Q: Which surface of sulfopyruvate decarboxylase subunit alpha, from Euryarchaeota, does this nanobody cover?

Target: MKVDSSEAVYAGMKDAGIDFAVSVPCVNLRTVLEMVDADPAIMHVPVTREEEGFGVAAGAHMAGKTTAILMQNSGLGNSVNVLASLYSLYHIPITMIVSHRGTEGEFMEAQVPMGRATGDILRILEIPFRTPRSPAEARESIGELTDISLRTSKAVAVLLDVSYW

Starting binder: EVQLLESGGGEVQPGGSLRLSCAASGFMFSASLMSWYRQAPGKQREWVSMIAMKGYAWYAESVKGRFTISRDNAKNTLYLQMSSLRAEDTAVYYCARYHRYRDGDRTIRKMYWGQGTLVTVKP

A model of the two together, with the target as the first chain:
């Protein structure tokens, strides 16, 4: 049986020991979020804006949780300030699991400008990131990036582009 | 048994260069997150650099642009190329393996350390 793209993301979160997840729903993350909701070992807090989610996750980190945020790349626009002024300033780790719209193969033209900007925003904020090309690579990347996040106290990101799903 | 053996330390003048090596055995090196740490006399051990399985690297701010971490998976060897060395770079440098595994429902993270190699940058 083939490993589903969403199952691989969830398995990577489990491998990494992520026990607290905030989310803003989007189409590509729906199945991952269903798996997260079904898991009693992961506290899941859906929020309405990504900026709010980063605030909630910072509190969870201070309470001893290993945190993730699941979001679409468009949410980086409302999160730049909180990533700079809270996460970078106070050295708060988090694993960002990002549905990266606007990449090659994108059906919706309106997604393309932010799709092109996503990597540059992460680079300016000095957020380490990977773009896995397969379910196995995604699972591995989530574990590895979470390790890097915890050891360096930096936010990290995995970018799951249009072709991943 | 995990073994990490550093070499390449020594004395160097300010502005000089050194290349550290770490020979690794007892684990799957190509599948491991590897790092360098250092400890100056009287100070806490501090992180210097980290390299992922596929070669992506990260650096402490104090060494960015001066140090380059690399790995040779065929030789199970980790490297640190140091350049533009300063007196504050004087320390014992440690190779480290970062290992994550599952123990039931828990995720365990463990560090394995080499014995270190001394780098002395003359004032």
């Amino acid at each position: 049986m083939k490993v589903d793209s969403s199952e691989a993301v969830y398995a990577g979160m489990k491998d990494a020991g992520i026990d607290f997840a905030v989310s803003v729903p989007c189409v590509n993350l729906r199945t991952v979020l269903e798996m997260v909701d079904a898991d009693p070992a992961i506290m899941h807090v859906p929020v309405t804006r990504e900026e709010e989610g980063f605030g909630v996750a910072a509190g969870a980190h201070m309470a001893g949780k290993t945190t993730a945020i699941l979001m679409q790349n468009s949410g980086l626009g409302n999160s730049v300030n909180v990533l700079a002024s809270l996460y970078s300033l106070y050295h708060i780790p988090i694993t960002m699991i990002v549905s990266h719209r606007g990449t090659e193969g994108e059906f919706m033209e309106a997604q393309v400008p932010m799709g092109r900007a996503t990597g540059d925003i992460l680079r300016i904020l000095e957020i380490p990131f990977r773009t896995p090309r397969s379910p196995a690579e995604a699972r591995e990347s989530i574990g590895e990036l979470t390790d890097i996040s915890l050891r360096t106290s930096k936010a990290v990101a995995v970018l799951l582009d249009v072709s991943y799903w | 048994e995990v073994q990490l053996l550093e070499s390449g330390g020594g004395e160097v003048q300010p502005g000089g260069s050194l290349r550290l090596s770490c020979a690794a055995s007892g684990f799957m090196f190509s599948a491991s997150l590897m790092s360098w740490y250092r400890q100056a006399p009287g100070k806490q051990r501090e992180w210097v650099s980290m390299i992922a399985m596929k070669g992506y690297a990260w650096y402490a701010e104090s060494v960015k642009g001066r140090f380059t971490i690399s790995r040779d998976n065929a030789k199970n060897t980790l490297y640190l190329q140091m350049s533009s060395l300063r007196a504050e770079d004087t320390a014992v440098y440690y190779c480290a393996r970062y290992h994550r595994y599952r123990d039931g429902d828990r995720t365990i993270r463990k560090m394995y350390w080499g014995q270190g190699t001394l780098v002395t940058v003359k004032p």

A: It covers a helical face running from the target's Gly143 to Thr152, the helix end from Lys14 to Gly17, and nearby loop residues. Numbering is sequential along each chain, not an antibody scheme. None of these binders has been made or assayed; structures and outcomes alike are computed.

Q: How should the first candidate, the binder replacement p.Thr107His, rank against the start?

A: Far below it in predicted binding. Thr107, in CDR3, hydrogen-bonds to the backbone of target Asp15 and Gly17. Histidine may be too bulky there, though the variant yields no reliable structure.

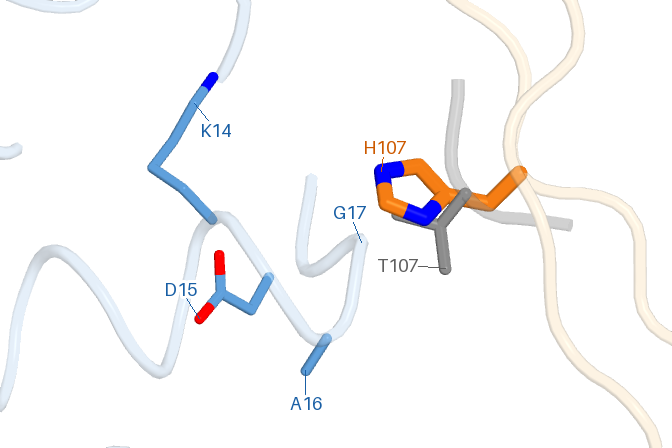
The p.Thr107His site, old side chain gray and new orange, with target Lys14 to Gly17 in blue. The close-ups each come from a single predicted structure, whose polar contacts are dashed; the text goes by what most predictions agree on, which may be fewer bonds.

Q: Does p.Tyr98Lys/p.Arg109Gly strengthen the binder's hold?

A: No, predicted binding gets much weaker. In CDR3, Tyr98 lies against target Asp147 and Arg151, while Arg109 forms a salt bridge with that aspartate. The variant cannot be placed confidently, and either loss could be responsible.

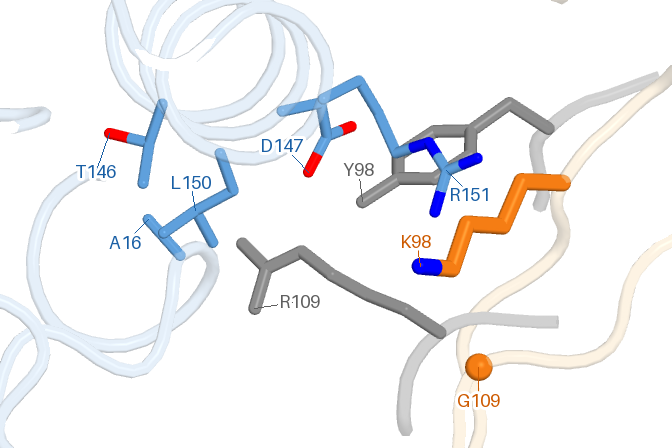
The p.Tyr98Lys/p.Arg109Gly variant, overlaid on the earlier pose near target Asp147 and Arg151.

Q: Is p.Trp58Lys/p.Arg109Lys a stronger or weaker binder?

A: Much weaker, as modelled. Trp58, in CDR2, rests on target Pro128 and Ile148. Its ring and the branched tip of binder Arg109 disappear together, and no dependable structure separates their effects.

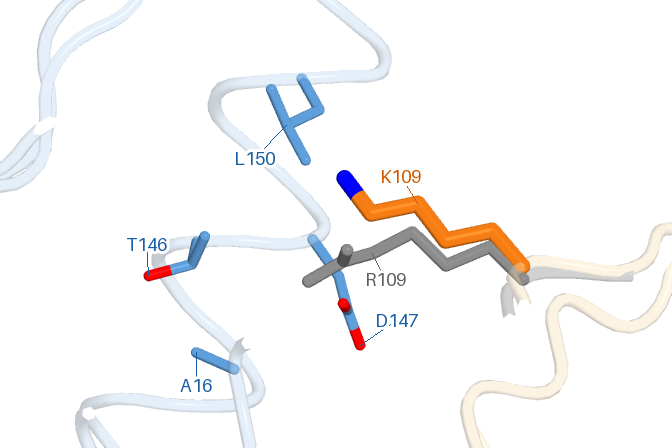
The p.Arg109Lys replacement, overlaid on the earlier pose near target Ala16 and Asp147.

Q: How does p.Met50Gln stack up against the start?

A: Far behind in the predictions. Met50, in CDR2, touches target Ile148 and Arg151. A polar amide probably suits that greasy contact poorly, although its placement is uncertain.

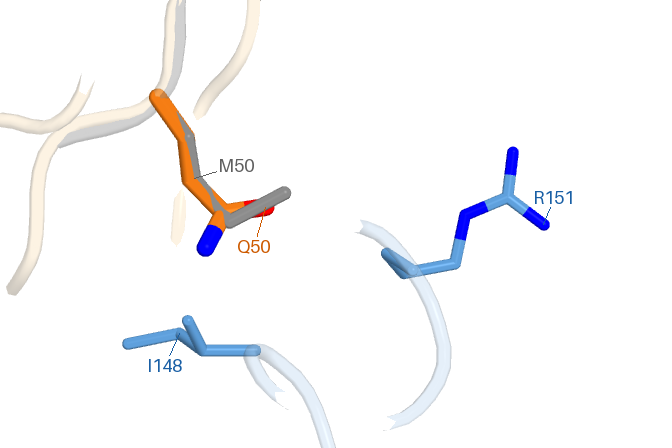
The p.Met50Gln variant, overlaid on the earlier pose near target Ile148 and Arg151.

Q: What is the consequence of p.Tyr98Asn/p.Arg109Phe?

A: Sharply reduced predicted binding, with no trustworthy pose. Phenylalanine cannot keep the salt bridge to target Asp147, and asparagine offers less packing surface than tyrosine. Both may contribute.

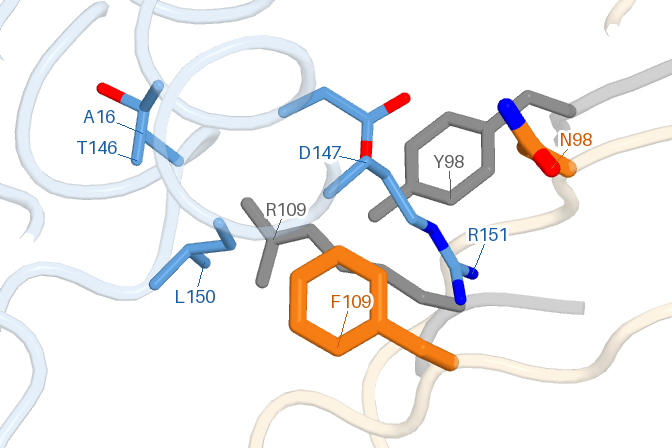
The p.Tyr98Asn/p.Arg109Phe sites, with target Asp147, Leu150 and Arg151.

Q: Would p.Thr107Tyr help or hurt?

A: It is expected to hurt badly. Threonine nestles against target Ala16 and Gly17, where a ring may lack room; the new contacts are unresolved.

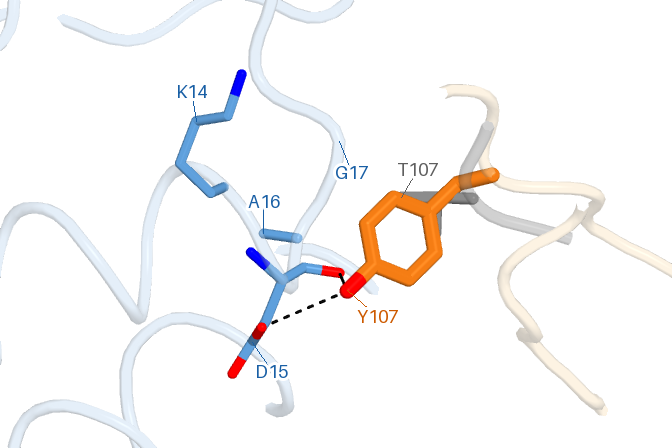
The p.Thr107Tyr site, with target Lys14 to Gly17.

Q: Where does p.Trp58Asp rank?

A: Far above the start in predicted binding, making it the best design so far. Aspartate gives up tryptophan's packing, touches target Thr152 and forms a salt bridge with target Lys154, a plausible source of the gain. Neighbours adjust too: binder Tyr56 moves from target Arg130 to Pro128, binder Met50 shifts to Thr152, and binder Leu33 reaches Asp147.

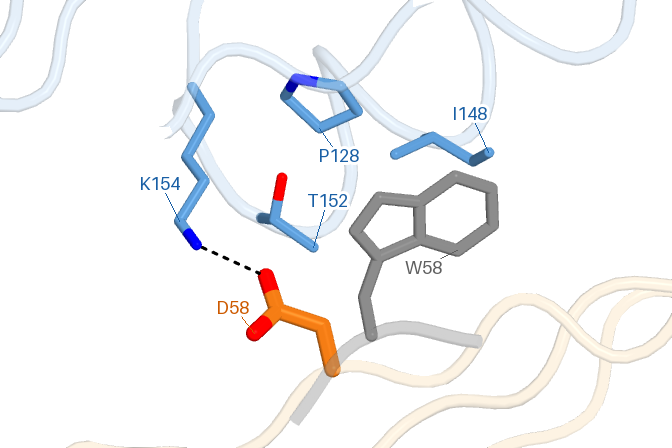
The p.Trp58Asp site, with target Pro128, Ile148, Thr152 and Lys154.

Q: With Asp58 kept, does p.Leu33Arg/p.Arg109Lys tighten the hold?

A: No, computed binding is far weaker, and the pose is uncertain. Binder Leu33, in CDR1, and Arg109 both contact target Asp147. Simply offering that acid positive charges seems insufficient, though neither replacement is isolated.

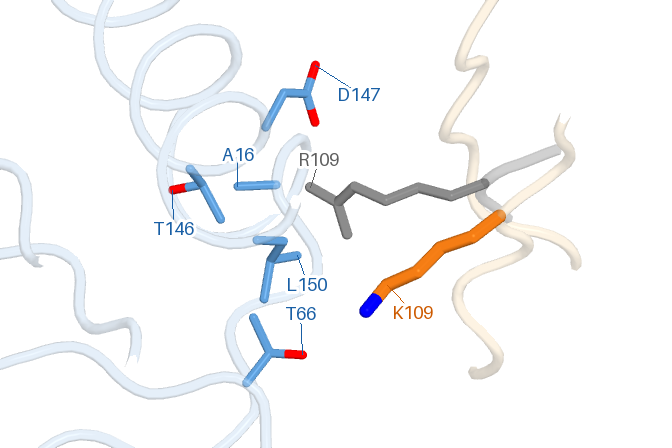
The p.Arg109Lys replacement, overlaid on the earlier pose near target Ala16, Asp147 and Leu150.

Q: Is p.Met50Ile stronger or weaker than the best design so far?

A: Neither; it is predicted to be about on par, so Met50 stays. Isoleucine touches target Arg151 instead of Thr152, which binder Asp58 also leaves. Another hydrophobic side chain appears acceptable here.

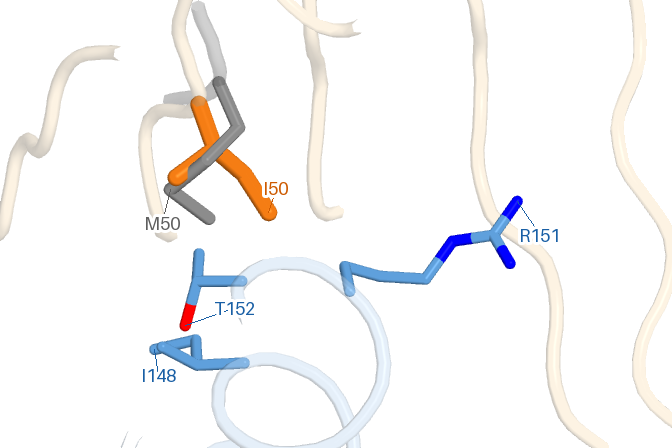
The p.Met50Ile site, with target Ile148, Arg151 and Thr152.

Q: How does p.Leu33Trp/p.Tyr98Gln compare?

A: Far behind, as modelled, with no reliable placement. Tryptophan may crowd target Asp147, while glutamine may lose tyrosine's packing and hydrogen bond with target Arg151.

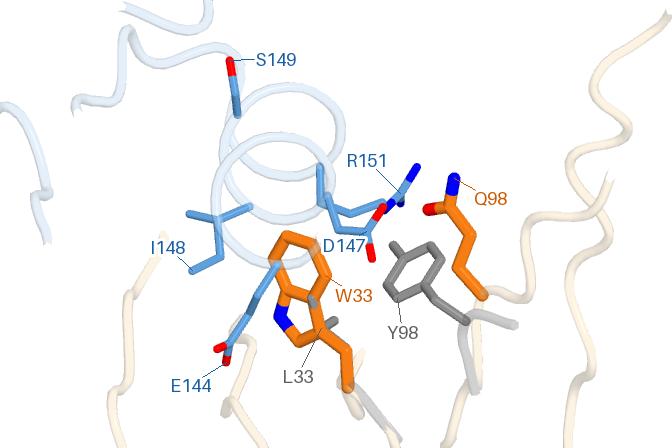
The p.Leu33Trp/p.Tyr98Gln variant, overlaid on the earlier pose near target Asp147 and Arg151.

Q: What does p.Met53Thr do to binding?

A: It enhances predicted binding and is carried forward. In CDR2, methionine merely leans on target Glu144. Threonine keeps that contact and adds backbone and side-chain hydrogen bonds, suggesting that a short hydroxyl-bearing residue better suits this acid.

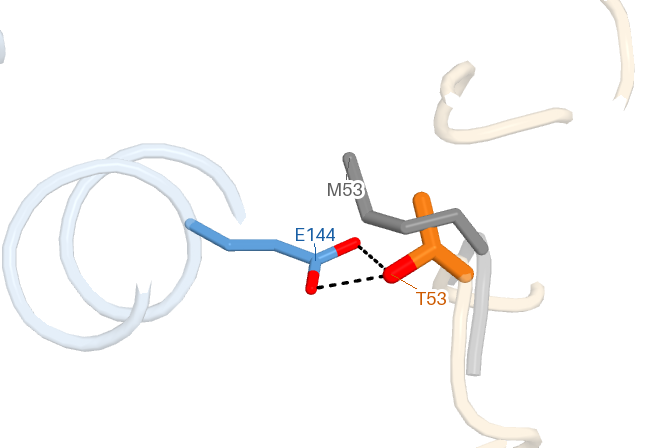
The p.Met53Thr site, with target Glu144.

Q: Would adding p.Lys54Asp/p.Tyr98Leu help or hurt?

A: Help, according to the prediction, and both are kept. In CDR2, Lys54 only grazes target Glu140, whereas aspartate forms a salt bridge with target Arg130. Binder Leu98 retains contact with target Asp147 but leaves Arg151, which framework Trp47 now meets, and binder Met50 regains target Ile148. The charge pairing is an attractive explanation, but the credit cannot be divided.

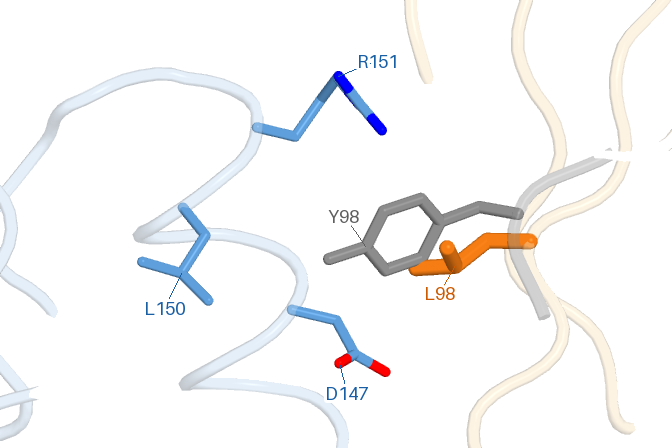
The p.Tyr98Leu site, with target Asp147, Leu150 and Arg151.

Q: How should p.Arg100Tyr rank against that design?

A: Far below it in computed binding. Arg100, in CDR3, lies against target Gly143 and pairs with Asp147. No convincing pose emerges, but losing the positive charge is a likely cause.

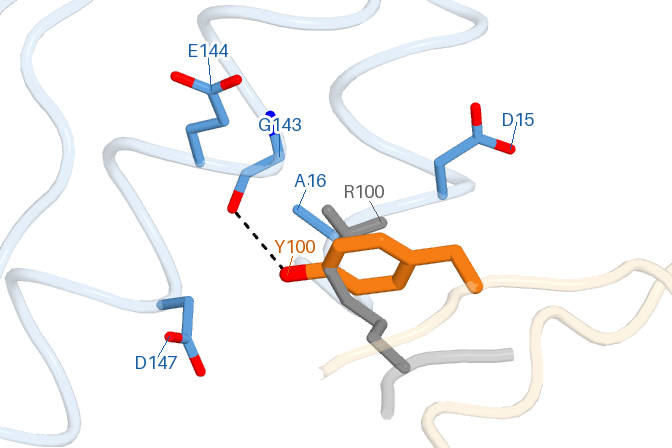
The p.Arg100Tyr site, with target Gly143, Glu144 and Asp147.

Q: Does p.Thr107Pro strengthen the interaction?

A: No, predicted binding stays roughly where it is, and Thr107 remains. Proline touches target Gly17 but loses threonine's hydrogen bonds to the backbone. A new salt bridge from binder Asp105 to target Lys14 may compensate, as may easing the repulsion between that lysine and binder Arg102.

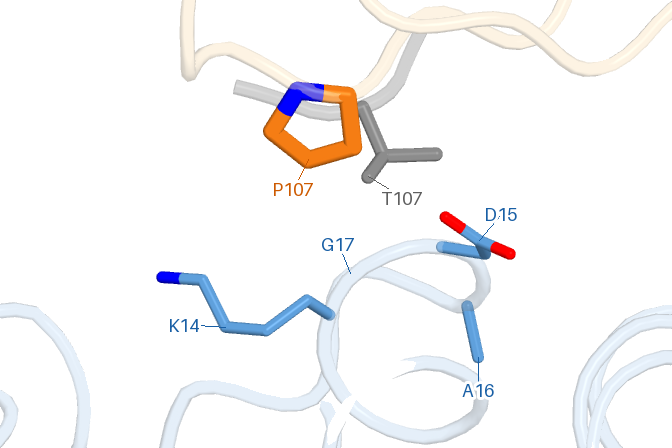
The p.Thr107Pro site, with target Lys14 to Gly17.

Q: Is p.Arg109Lys alone stronger or weaker?

A: Much weaker in the prediction. Lysine keeps the salt bridge to target Asp147 and the hydrogen bond to Ala16's backbone, but loses contact with Leu150. Binder Thr107 also loses some of its grip on target Ala16 and Gly17. Arginine's reach and shape apparently matter beyond its charge.

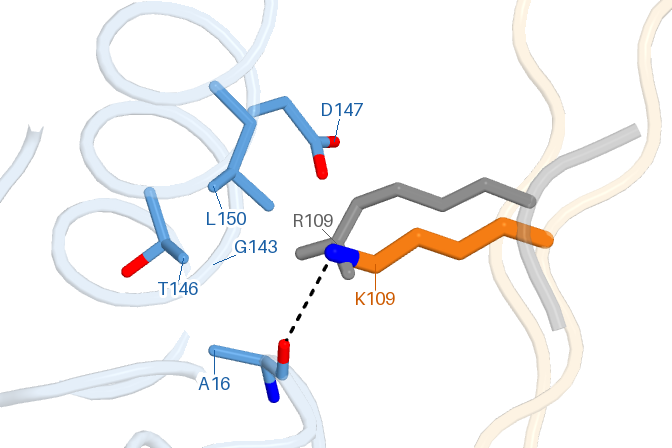
The p.Arg109Lys site, with target Ala16, Asp147 and Leu150.

Q: How does p.Thr107Tyr fare on the best design so far?

A: Far behind it, as computed. Tyrosine contacts target Lys14, Asp15 and Gly17 and hydrogen-bonds to Asp15, but the bonds to their backbone vanish. Binder Asp54 also ends up near the like-charged target Glu144, so the ring may be nudging the binder out of position.

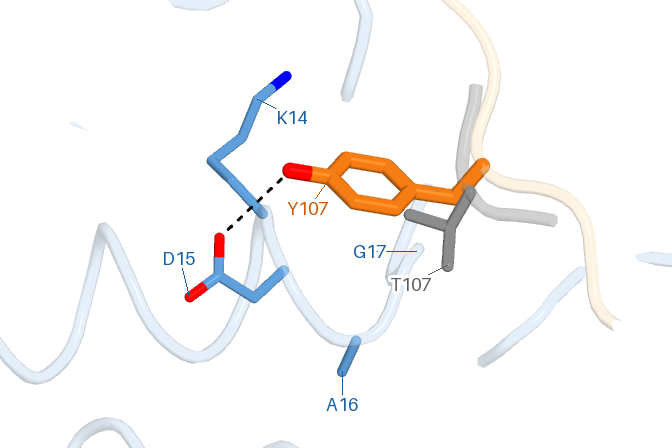
The p.Thr107Tyr site, with target Lys14 to Gly17.

Q: What is the effect of p.Tyr56Thr/p.Thr107Val?

A: Reduced predicted binding, despite some new contacts elsewhere. Tyr56, in CDR2, covers target Pro128 and Ile148, whereas threonine makes no lasting contact. Binder Val107 still fits against target Ala16 and Gly17 but lacks a hydroxyl for hydrogen bonding. This candidate alone cannot say which loss matters.

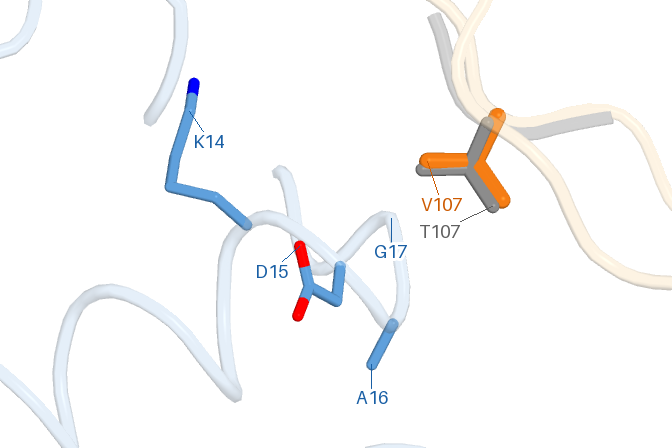
The p.Thr107Val site, with target Lys14 to Gly17.

Q: Would p.Asp103Glu/p.Thr107Val help or hurt?

A: Neither, really, in the prediction, so it is not kept. Position 103, in CDR3, has no stable target contact either way. Valine again keeps the packing without the hydrogen bonds, while binder Arg100 gains bonds to the backbone of target Asp15 and Gly143. This points to losing Tyr56 as the previous candidate's likelier problem.

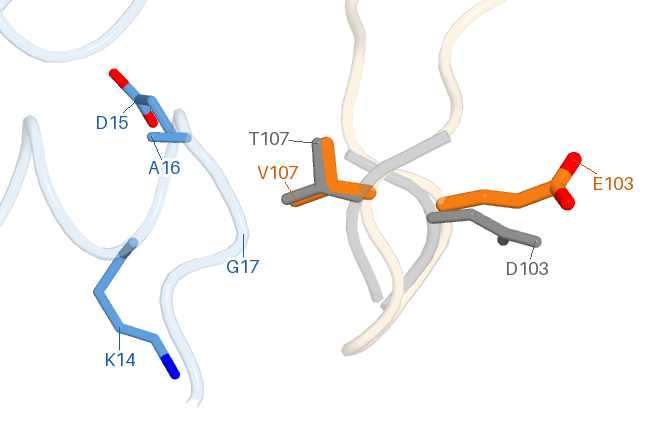
The p.Asp103Glu/p.Thr107Val sites, with target Lys14 to Gly17.

Q: Which design ranks highest overall?

A: The one carrying p.Met53Thr/p.Lys54Asp/p.Trp58Asp/p.Tyr98Leu. It is predicted to bind far better than the start, with a confidently modelled interface.

Its sequence: EVQLLESGGGEVQPGGSLRLSCAASGFMFSASLMSWYRQAPGKQREWVSMIATDGYADYAESVKGRFTISRDNAKNTLYLQMSSLRAEDTAVYYCARLHRYRDGDRTIRKMYWGQGTLVTVKP

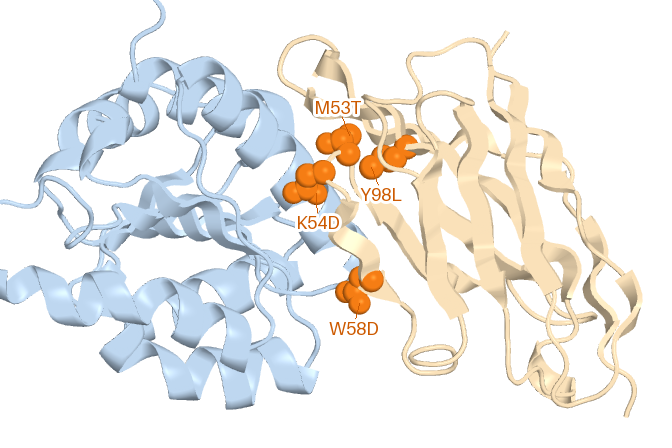
The final complex, target pale blue and binder pale orange, with side chains that differ from the start as orange spheres.

Q: What does this target want from a binder?

A: In CDR2, the predictions favor short polar partners: Asp58 for target Lys154, Thr53 for target Glu144 and, less certainly, Asp54 for target Arg130. Alongside them, they favor hydrophobic cover for the patch around target Ile148, with methionine or isoleucine at binder position 50 and probably a ring at 56.

In CDR3, they favor arginines at 100 and 109, both paired with target Asp147, and a compact residue at 107, where fit seems to matter more than the hydroxyl. Leucine is accommodated at 98.

They disfavor aromatic rings at 107, glutamine at 50, tyrosine at 100 and even lysine at 109. Polar replacements at 98 and large ones at 33 also look risky, but appear only in combination with other changes.